# Reading antibody edits at an Rgg protein surface

The target is an HTH-type transcriptional regulator Rgg C-terminal domain-containing protein from Lactobacillaceae, possibly a single domain of it. The site is mostly helical and mixes hydrophobic side chains with polar and charged ones. The binder is an antibody Fv.

Target sequence: MLKNGSETIDVNWNHQADFLYIILSTALIMAFQGKIPELAQLIKQAGNSIHNEQYLYEKTELHFIKGLLDYLKGDRIVAKQSIKESIDVFQVLNSPKLVDLYNRRWQEFLNRQKIDNKKFR

Starting design: VH: EVQLVQSGAEVKKPGSSVKVSCKASGGGIELAVVSWVRQAPGQGLEWMGGIIPMFGKTNYAQKFQGRVTITADESTSTAYMELSSLRSEDTAVYYCARLPLLSNASVSWGQGTLVTVSS VL: NFMLTQPHSVSESPGKTVTISCTRSSGNIEDISLYWYQQRPGSAPTTVIYRNVGRSSGVPDRFSGSIDSSSNSASLTISGLKTEDEADYYCQSSDNIMSPLVFGGGTKLTVL

The predicted pose of the binder on its target:
């Protein structure tokens, strides 16, 4: 044990970050599976866990996932804007890997929606 | 809602500089673009430049490049626009506008600052 | 890297419906977030529509925003037109958050 309390504080912050990561990761899976009620609930839980600007990355990821929900609900114009805004923030953060990752996630999501629509006709 | 309050009207001589402030209340400027837009008498809205205060990233309209400097102080939620080498055609009302990065809220406008450049 | 084109003026009678167009010169209208601002004489602009369709707080529901991909344009529609709606209206967007803001030239709405 370190002789000061700073590592204890850091561990507590990390537990909140781990919880938020799980919620957002699960929400992304629900979005790809088209599970609208489950996705909406996870988005609400994630939003309630984000309290300030120190969670910029998680706020941006949540905004992207909200865009996926809007798309599933038929609000496609709003959805596309949310996706673009999220990717723009990753661009400003100078994170080309995240820009590429989220562009690919968006395209894969769209492709799955096209396949599902053709399957049901 | 976020409210923007600008500094008061100014009368300037040609060749001088003006610095206009824009203070946000009811919210911060951290996850926003603060843009400066001017309007000459009888004219439309003209974008001058903007800043993302959280990252210190600026962008200036080509017309004003070299004459305009936009800064921000996140701790006071205040943005500034300084325009140098003033000419009579710079007489206008200068507005600040706060545009959220993640478009989860509407755009807020300042009340405007009249800058008159005359000899 | 685009322009937004608005009609110079429009007019309509009280109680009627008016639509103000805003056409993007290049690129798809669906790829940008588009805003509508109202500016009454002697006043600062105020936001009536954000993010293509979102109505700002306090804006009556007779104001609505829409986009049309086939004409590559956005529209501001004001139903139940009132004399206090007489103002200049501007559309605005940008390619992304680091790009220059692009304003339309403005449309003067006259209520006769």
């Amino acid at each position: 044990m370190l002789k000061n309390g700073s590592e204890t504080i850091d561990v507590n912050w990390n537990h909140q970050a781990d919880f938020l990561y799980i919620i957002l990761s699960t929400a992304l899976i629900m979005a790809f599976q088209g599970k609208i009620p489950e996705l909406a609930q996870l988005i609400k839980q994630a939003g309630n866990s984000i309290h300030n600007e120190q969670y910029l990355y998680e706020k941006t990821e949540l905004h992207f996932i909200k865009g996926l929900l809007d798309y599933l609900k038929g609000d496609r114009i709003v959805a596309k804007q949310s996706i673009k805004e999220s990717i723009d923030v990753f661009q400003v953060l100078n994170s080309p890997k995240l820009v590429d990752l989220y562009n690919r996630r968006w395209q894969e999501f769209l492709n799955r929606q096209k396949i599902d629509n053709k399957k049901f006709r | 809602e976020v409210q923007l309050v600008q500094s008061g009207a100014e009368v300037k001589k040609p060749g001088s500089s003006v610095k206009v402030s824009c203070k946000a209340s009811g919210g911060g400027i951290e996850l926003a673009v603060v843009s400066w837009v001017r309007q000459a008498p009888g004219q439309g809205l003209e974008w001058m430049g903007g800043i993302i205060p959280m990252f210190g990233k600026t962008n200036y309209a080509q017309k004003f490049q070299g004459r305009v400097t936009i800064t921000a102080d996140e701790s006071t939620s205040t943005a500034y626009m300084e325009l140098s080498s003033l000419r009579s055609e710079d007489t206008a009302v200068y507005y600040c506008a706060r545009l959220p990065l993640l478009s989860n809220a509407s755009v807020s406008w300042g009340q405007g600052t009249l800058v008159t450049v005359s000899s | 890297n685009f322009m937004l084109t608005q009609p110079h003026s429009v007019s309509e009678s009280p109680g009627k419906t008016v639509t103000i167009s805003c056409t993007r010169s290049s690129g798809n209208i669906e790829d940008i977030s588009l805003y509508w601002y109202q500016q009454r004489p002697g006043s600062a602009p105020t936001t009536v529509i954000y993010r293509n369709v979102g109505r700002s707080s306090g804006v009556p529901d007779r104001f609505s925003g829409s986009i049309d991909s086939s004409s590559n344009s956005a529209s501001l529609t004001i139903s139940g037109l009132k004399t206090e709606d007489e103002a200049d209206y501007y559309c605005q967007s940008s390619d992304n958050i680091m790009s220059p803001l692009v304003f339309g030239g403005g449309t003067k709405l006259t209520v006769l």

Every structure and binding outcome here comes from prediction, and none from measurement. Binder residues carry H: for the heavy chain or L: for the light chain, while target residues have no prefix. Numbering runs sequentially along each chain and follows no antibody scheme. Each design is made from, and compared with, the working design, meaning the best so far.

## 1. H:L102W and L:V53E

Q: H:Leu102 in CDR-H3 rests against Lys59, Thr60, His63 and Val89, and its backbone hydrogen-bonds to His63. L:Val53 in CDR-L2 grazes Val78. What do tryptophan and glutamate do in their places?

A: The calculation is essentially indifferent, so the starting design stays. H:Trp102 keeps the same packing partners and adds Glu85, but lacks the His63 bond. L:Glu53 makes no lasting contact, L:Arg51 loses its bond to the Val78 backbone, and L:Glu30 meets Ile77. Gains and losses may cancel.

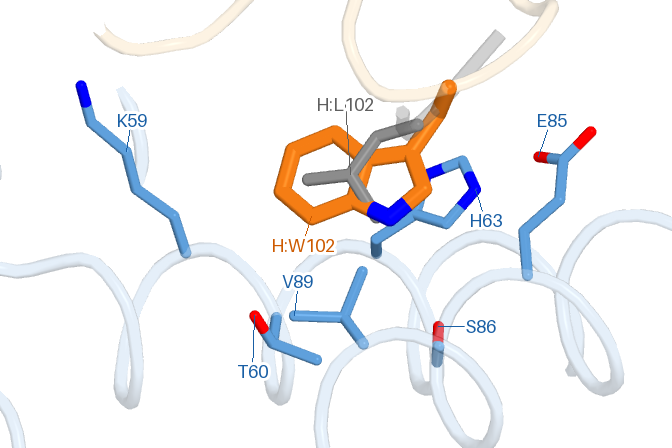
H:L102W, with the old side chain gray, the new one orange, and target Lys59, Thr60, His63, Glu85, Ser86 and Val89 blue. Here and below, any dashes link polar atoms that lie close in one sampled model; the text follows the consensus of the predictions, so the two can differ.

## 2. H:L102W and L:D95T

Q: L:Asp95 in CDR-L3 hydrogen-bonds through its backbone to Lys84. What if it becomes threonine while tryptophan again replaces the packed H:Leu102?

A: The pair is strongly disfavored by the calculation and is dropped. No reliable pose emerges, so new contacts cannot be read. Since design 1 tolerates the tryptophan, suspicion falls on L:D95T or the combination. A branched threonine might distort the loop that faces Lys84.

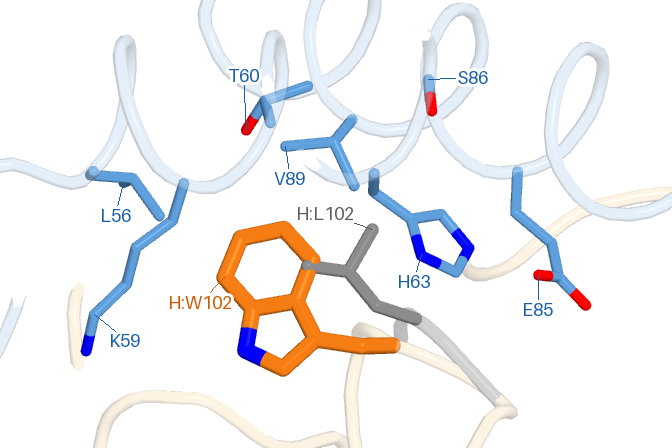
H:L102W among target Leu56, Lys59, Thr60, His63, Glu85, Ser86 and Val89.

## 3. L:N96L

Q: L:Asn96 in CDR-L3 only brushes Lys84 and Asp88. How does leucine fare?

A: It is computed to be about neutral and is not kept. L:Leu96 leans on Asp88 and L:Asp95 gains a salt bridge to Lys84, while framework residue L:Ile67 leaves Ile77. A hydrophobic side chain probably gains little beside a carboxylate.

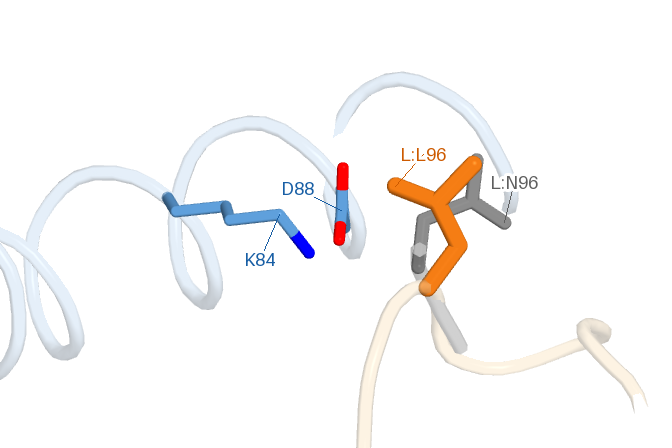
L:N96L beside target Lys84 and Asp88.

## 4. H:F55L and L:N52F

Q: H:Phe55 in CDR-H2 covers Leu56, Val92 and Leu93, and L:Asn52 in CDR-L2 touches Ile77. What follows when the first becomes leucine and the second phenylalanine?

A: The pair is favored by the calculation, and both edits enter the working design. H:Leu55 retains only Val92, L:Phe52 lies against Gln81, and H:Met54 parts from Glu53. These contacts do not readily explain the gain. The new ring may cover the helix better than asparagine does, but neither edit is tested alone.

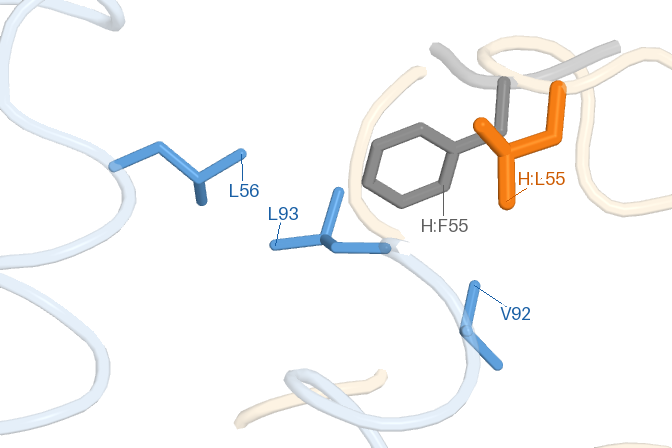
H:F55L with target Leu56, Val92 and Leu93.

## 5. L:N96H

Q: L:Asn96 still sits at the fringe of Lys84 and Asp88. What does histidine do there?

A: The calculation shows no real preference, and asparagine stays. H:Asn and the other heavy-chain residues aside, the change is local: L:His96 settles against Asp88. As with leucine, closer contact here seems to add little.

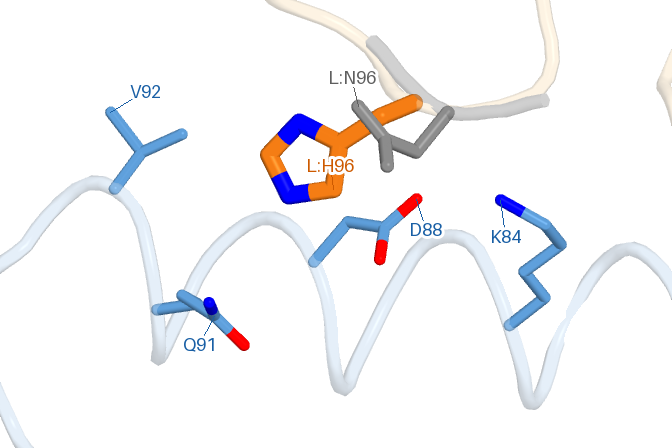
L:N96H near target Lys84, Asp88, Gln91 and Val92.

## 6. H:L102Q and H:S103V

Q: H:Leu102 nestles among Lys59, Thr60, His63 and Val89, and the backbone of neighboring H:Ser103 bonds to Glu85. How do glutamine and valine compare?

A: This design is computed to be highly unfavorable and is set aside. It yields no dependable pose. Polar glutamine may be costly to bury where leucine sits, or valine may strain the loop. The two effects cannot be separated.

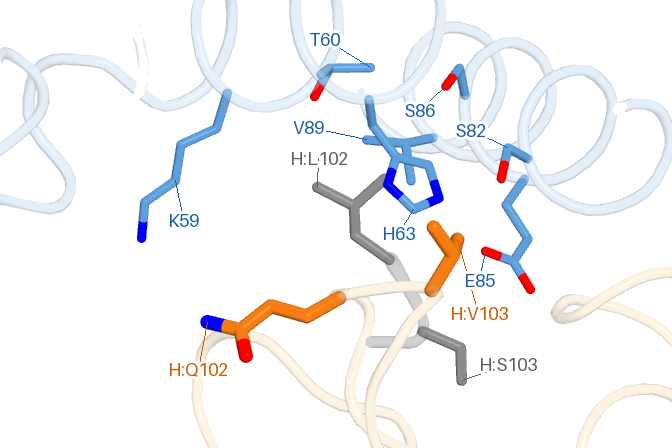
H:L102Q and H:S103V laid onto the earlier design's pose, with target Lys59, Thr60, His63, Ser82, Glu85, Ser86 and Val89.

## 7. L:I97V

Q: L:Ile97 in CDR-L3 contacts Asp88 and Val92. What comes of shortening it to valine?

A: The computed result is about level, so isoleucine remains. L:Val97 holds Asp88 but no longer reaches Val92, suggesting that this particular contact contributes little.

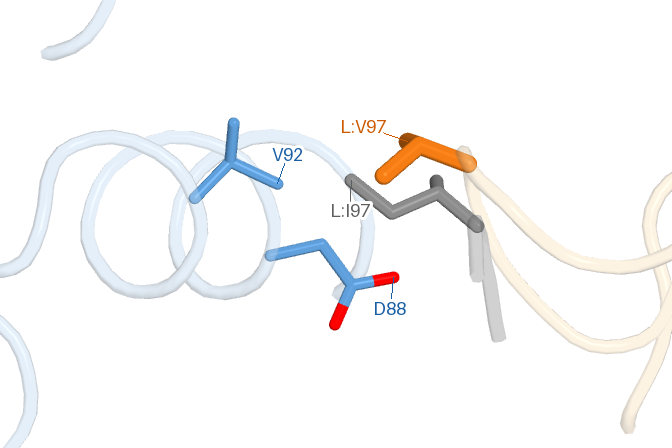
L:I97V with target Asp88 and Val92.

## 8. H:E30D

Q: H:Glu30 in CDR-H1 lies near Glu53, another negative charge. What is the effect of the shorter aspartate?

A: The edit is neither favored nor disfavored, and is not carried forward. H:Asp30 just skims Glu53. Because the charge is retained, any relief from repulsion may be small.

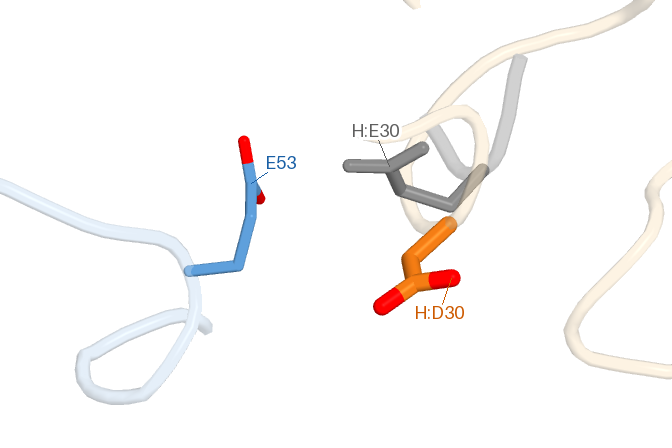
H:E30D next to target Glu53.

## 9. L:D31Y

Q: L:Asp31 in CDR-L1 makes glancing contact with Lys84. How is tyrosine received?

A: The calculation rates the two about equally, leaving the working design unchanged. L:Tyr31 rests on Lys80, perhaps too far out at the site's edge to matter much.

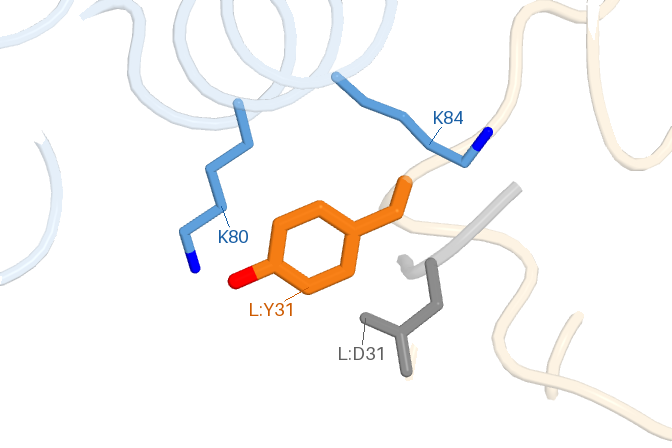
L:D31Y with target Lys80 and Lys84.

## 10. H:E30D and L:N96S

Q: H:Glu30 faces the like-charged Glu53, and L:Asn96 lightly touches Lys84 and Asp88. What if both shrink, to aspartate and serine?

A: Together they are computed to be roughly neutral, and neither is kept. H:Asp30 now presses on Glu53 with the charges still close, while L:Ser96 stays marginal. H:Leu102 gains a backbone bond to His63 as H:Ser103 loses its own to Glu85, plausibly an even trade.

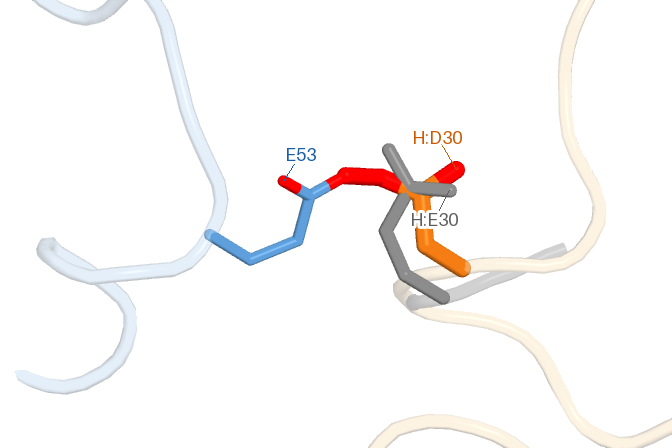
H:E30D and target Glu53, with the old binder laid onto the new pose.

## 11. L:G54L

Q: L:Gly54 in CDR-L2 has no consistent contact with the target. What happens when it becomes leucine?

A: The edit is computed to be favorable and joins the working design. L:Leu54 reaches Val78, while L:Val53 gains packing with Ile77 and L:Arg51 with Ser82. Leucine likely helps bury the hydrophobic Ile77–Val78 patch, which glycine has no side chain to cover.

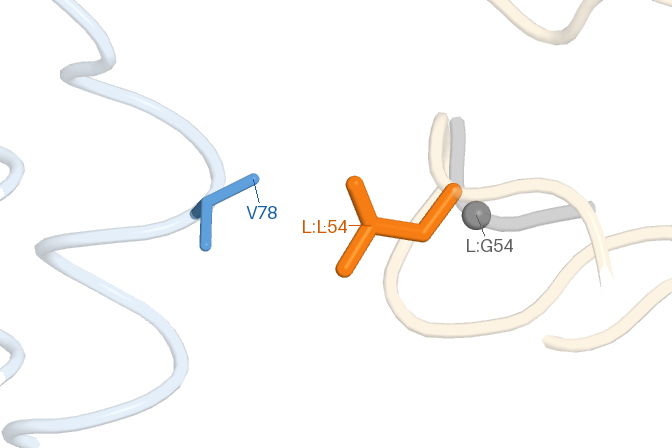
L:G54L beside target Val78.

## 12. H:I29S

Q: H:Ile29 in CDR-H1 makes no persistent target contact. How does a small, polar serine compare?

A: Serine is strongly favored by the calculation and is carried forward. H:Ser29 itself only grazes Glu53. Elsewhere, H:Leu31 moves from Lys59 to Val89, the H:Leu102 backbone bonds to Glu85, and L:Arg51 loses its packing with Ser82. The benefit is probably indirect: removing bulk may let the heavy-chain loops settle differently, giving H:Leu31 a more hydrophobic partner.

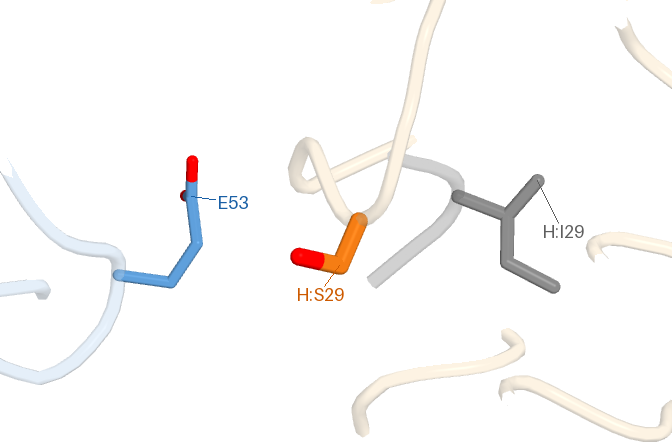
H:I29S near target Glu53.

## 13. H:L102Y and H:S103N

Q: H:Leu102 lies against Lys59, Thr60, His63 and Val89, with its backbone bonded to Glu85. H:Ser103 now just brushes His63 and Glu85. What do tyrosine and asparagine bring?

A: The calculation heavily disfavors them, so the working design stands. H:Tyr102 keeps the packing partners and hydrogen-bonds to Thr60, but the Glu85 bond disappears. H:Asn103 has no stable contact, and L:Phe52 loses a contact it has by now made with Ile77. Size alone is a poor explanation, given the tryptophan in design 1. Burying a hydroxyl or replacing the serine may shift the loop, though neither edit is isolated.

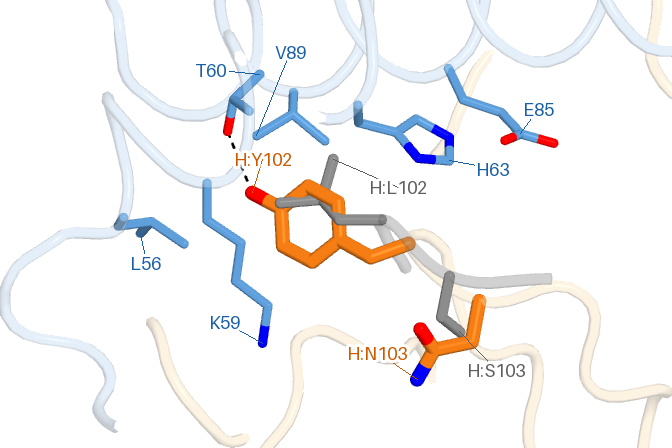
H:L102Y and H:S103N with target Leu56, Lys59, Thr60, His63, Glu85 and Val89.

## 14. L:N96Y

Q: In the current working design, L:Asn96 sits against Asp88. What does tyrosine change?

A: The computed standing hardly moves, and asparagine is retained. L:Tyr96 spans Asp88 and Gln91. Like the leucine, histidine and serine variants, it suggests a permissive position.

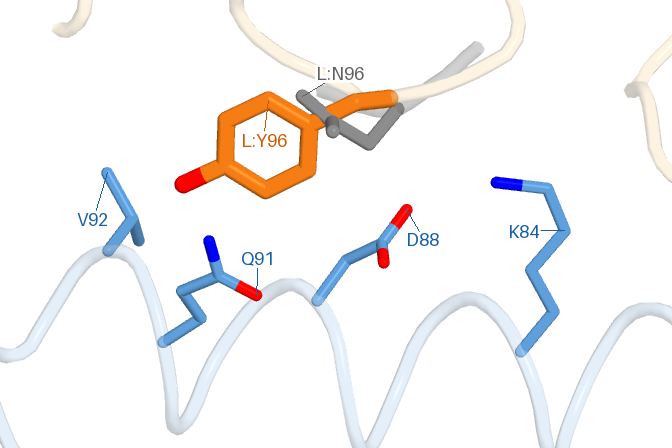
L:N96Y with target Lys84, Asp88, Gln91 and Val92.

## What the predictions favor

Design 12 is the best overall, and the calculation strongly favors it over the start. It carries H:I29S, H:F55L, L:N52F and L:G54L.

Final design: VH: EVQLVQSGAEVKKPGSSVKVSCKASGGGSELAVVSWVRQAPGQGLEWMGGIIPMLGKTNYAQKFQGRVTITADESTSTAYMELSSLRSEDTAVYYCARLPLLSNASVSWGQGTLVTVSS VL: NFMLTQPHSVSESPGKTVTISCTRSSGNIEDISLYWYQQRPGSAPTTVIYRFVLRSSGVPDRFSGSIDSSSNSASLTISGLKTEDEADYYCQSSDNIMSPLVFGGGTKLTVL

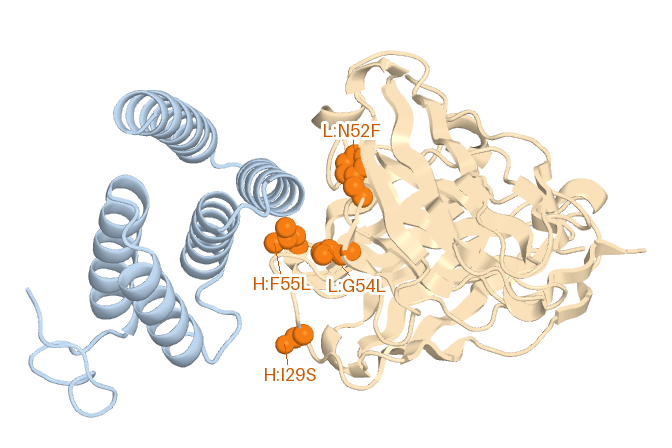
The whole final complex, with the target pale blue, the binder pale orange, and side chains that differ from the start as orange spheres.

The predictions favor hydrophobic cover over two regions. In one, H:Leu102 sits among Lys59, Thr60, His63 and Val89, H:Leu31 meets Leu56 and Val89, and H:Ile52, H:Leu55 and L:Met98 gather around Val92. In the other, L:Phe52, L:Val53, L:Leu54 and L:Ile67 cover Ile77 and Val78. Small serine is preferred to isoleucine at H:29, apparently for its effect on nearby loops.

Hydrogen bonds complete the modelled interface. L:Ser33 and the L:Ile32 backbone engage Gln81, L:Arg51 engages Ser82, the L:Asp95 backbone engages Lys84, and H:Lys57 engages Asn94 and the Val92 backbone.

The predictions argue against putting a more polar residue at H:102 while also replacing H:Ser103, and against combining L:D95T with H:L102W. The substitutions tried at H:30, L:31, L:96 and L:97 make little difference, so an added contact alone is no sign of stronger predicted binding.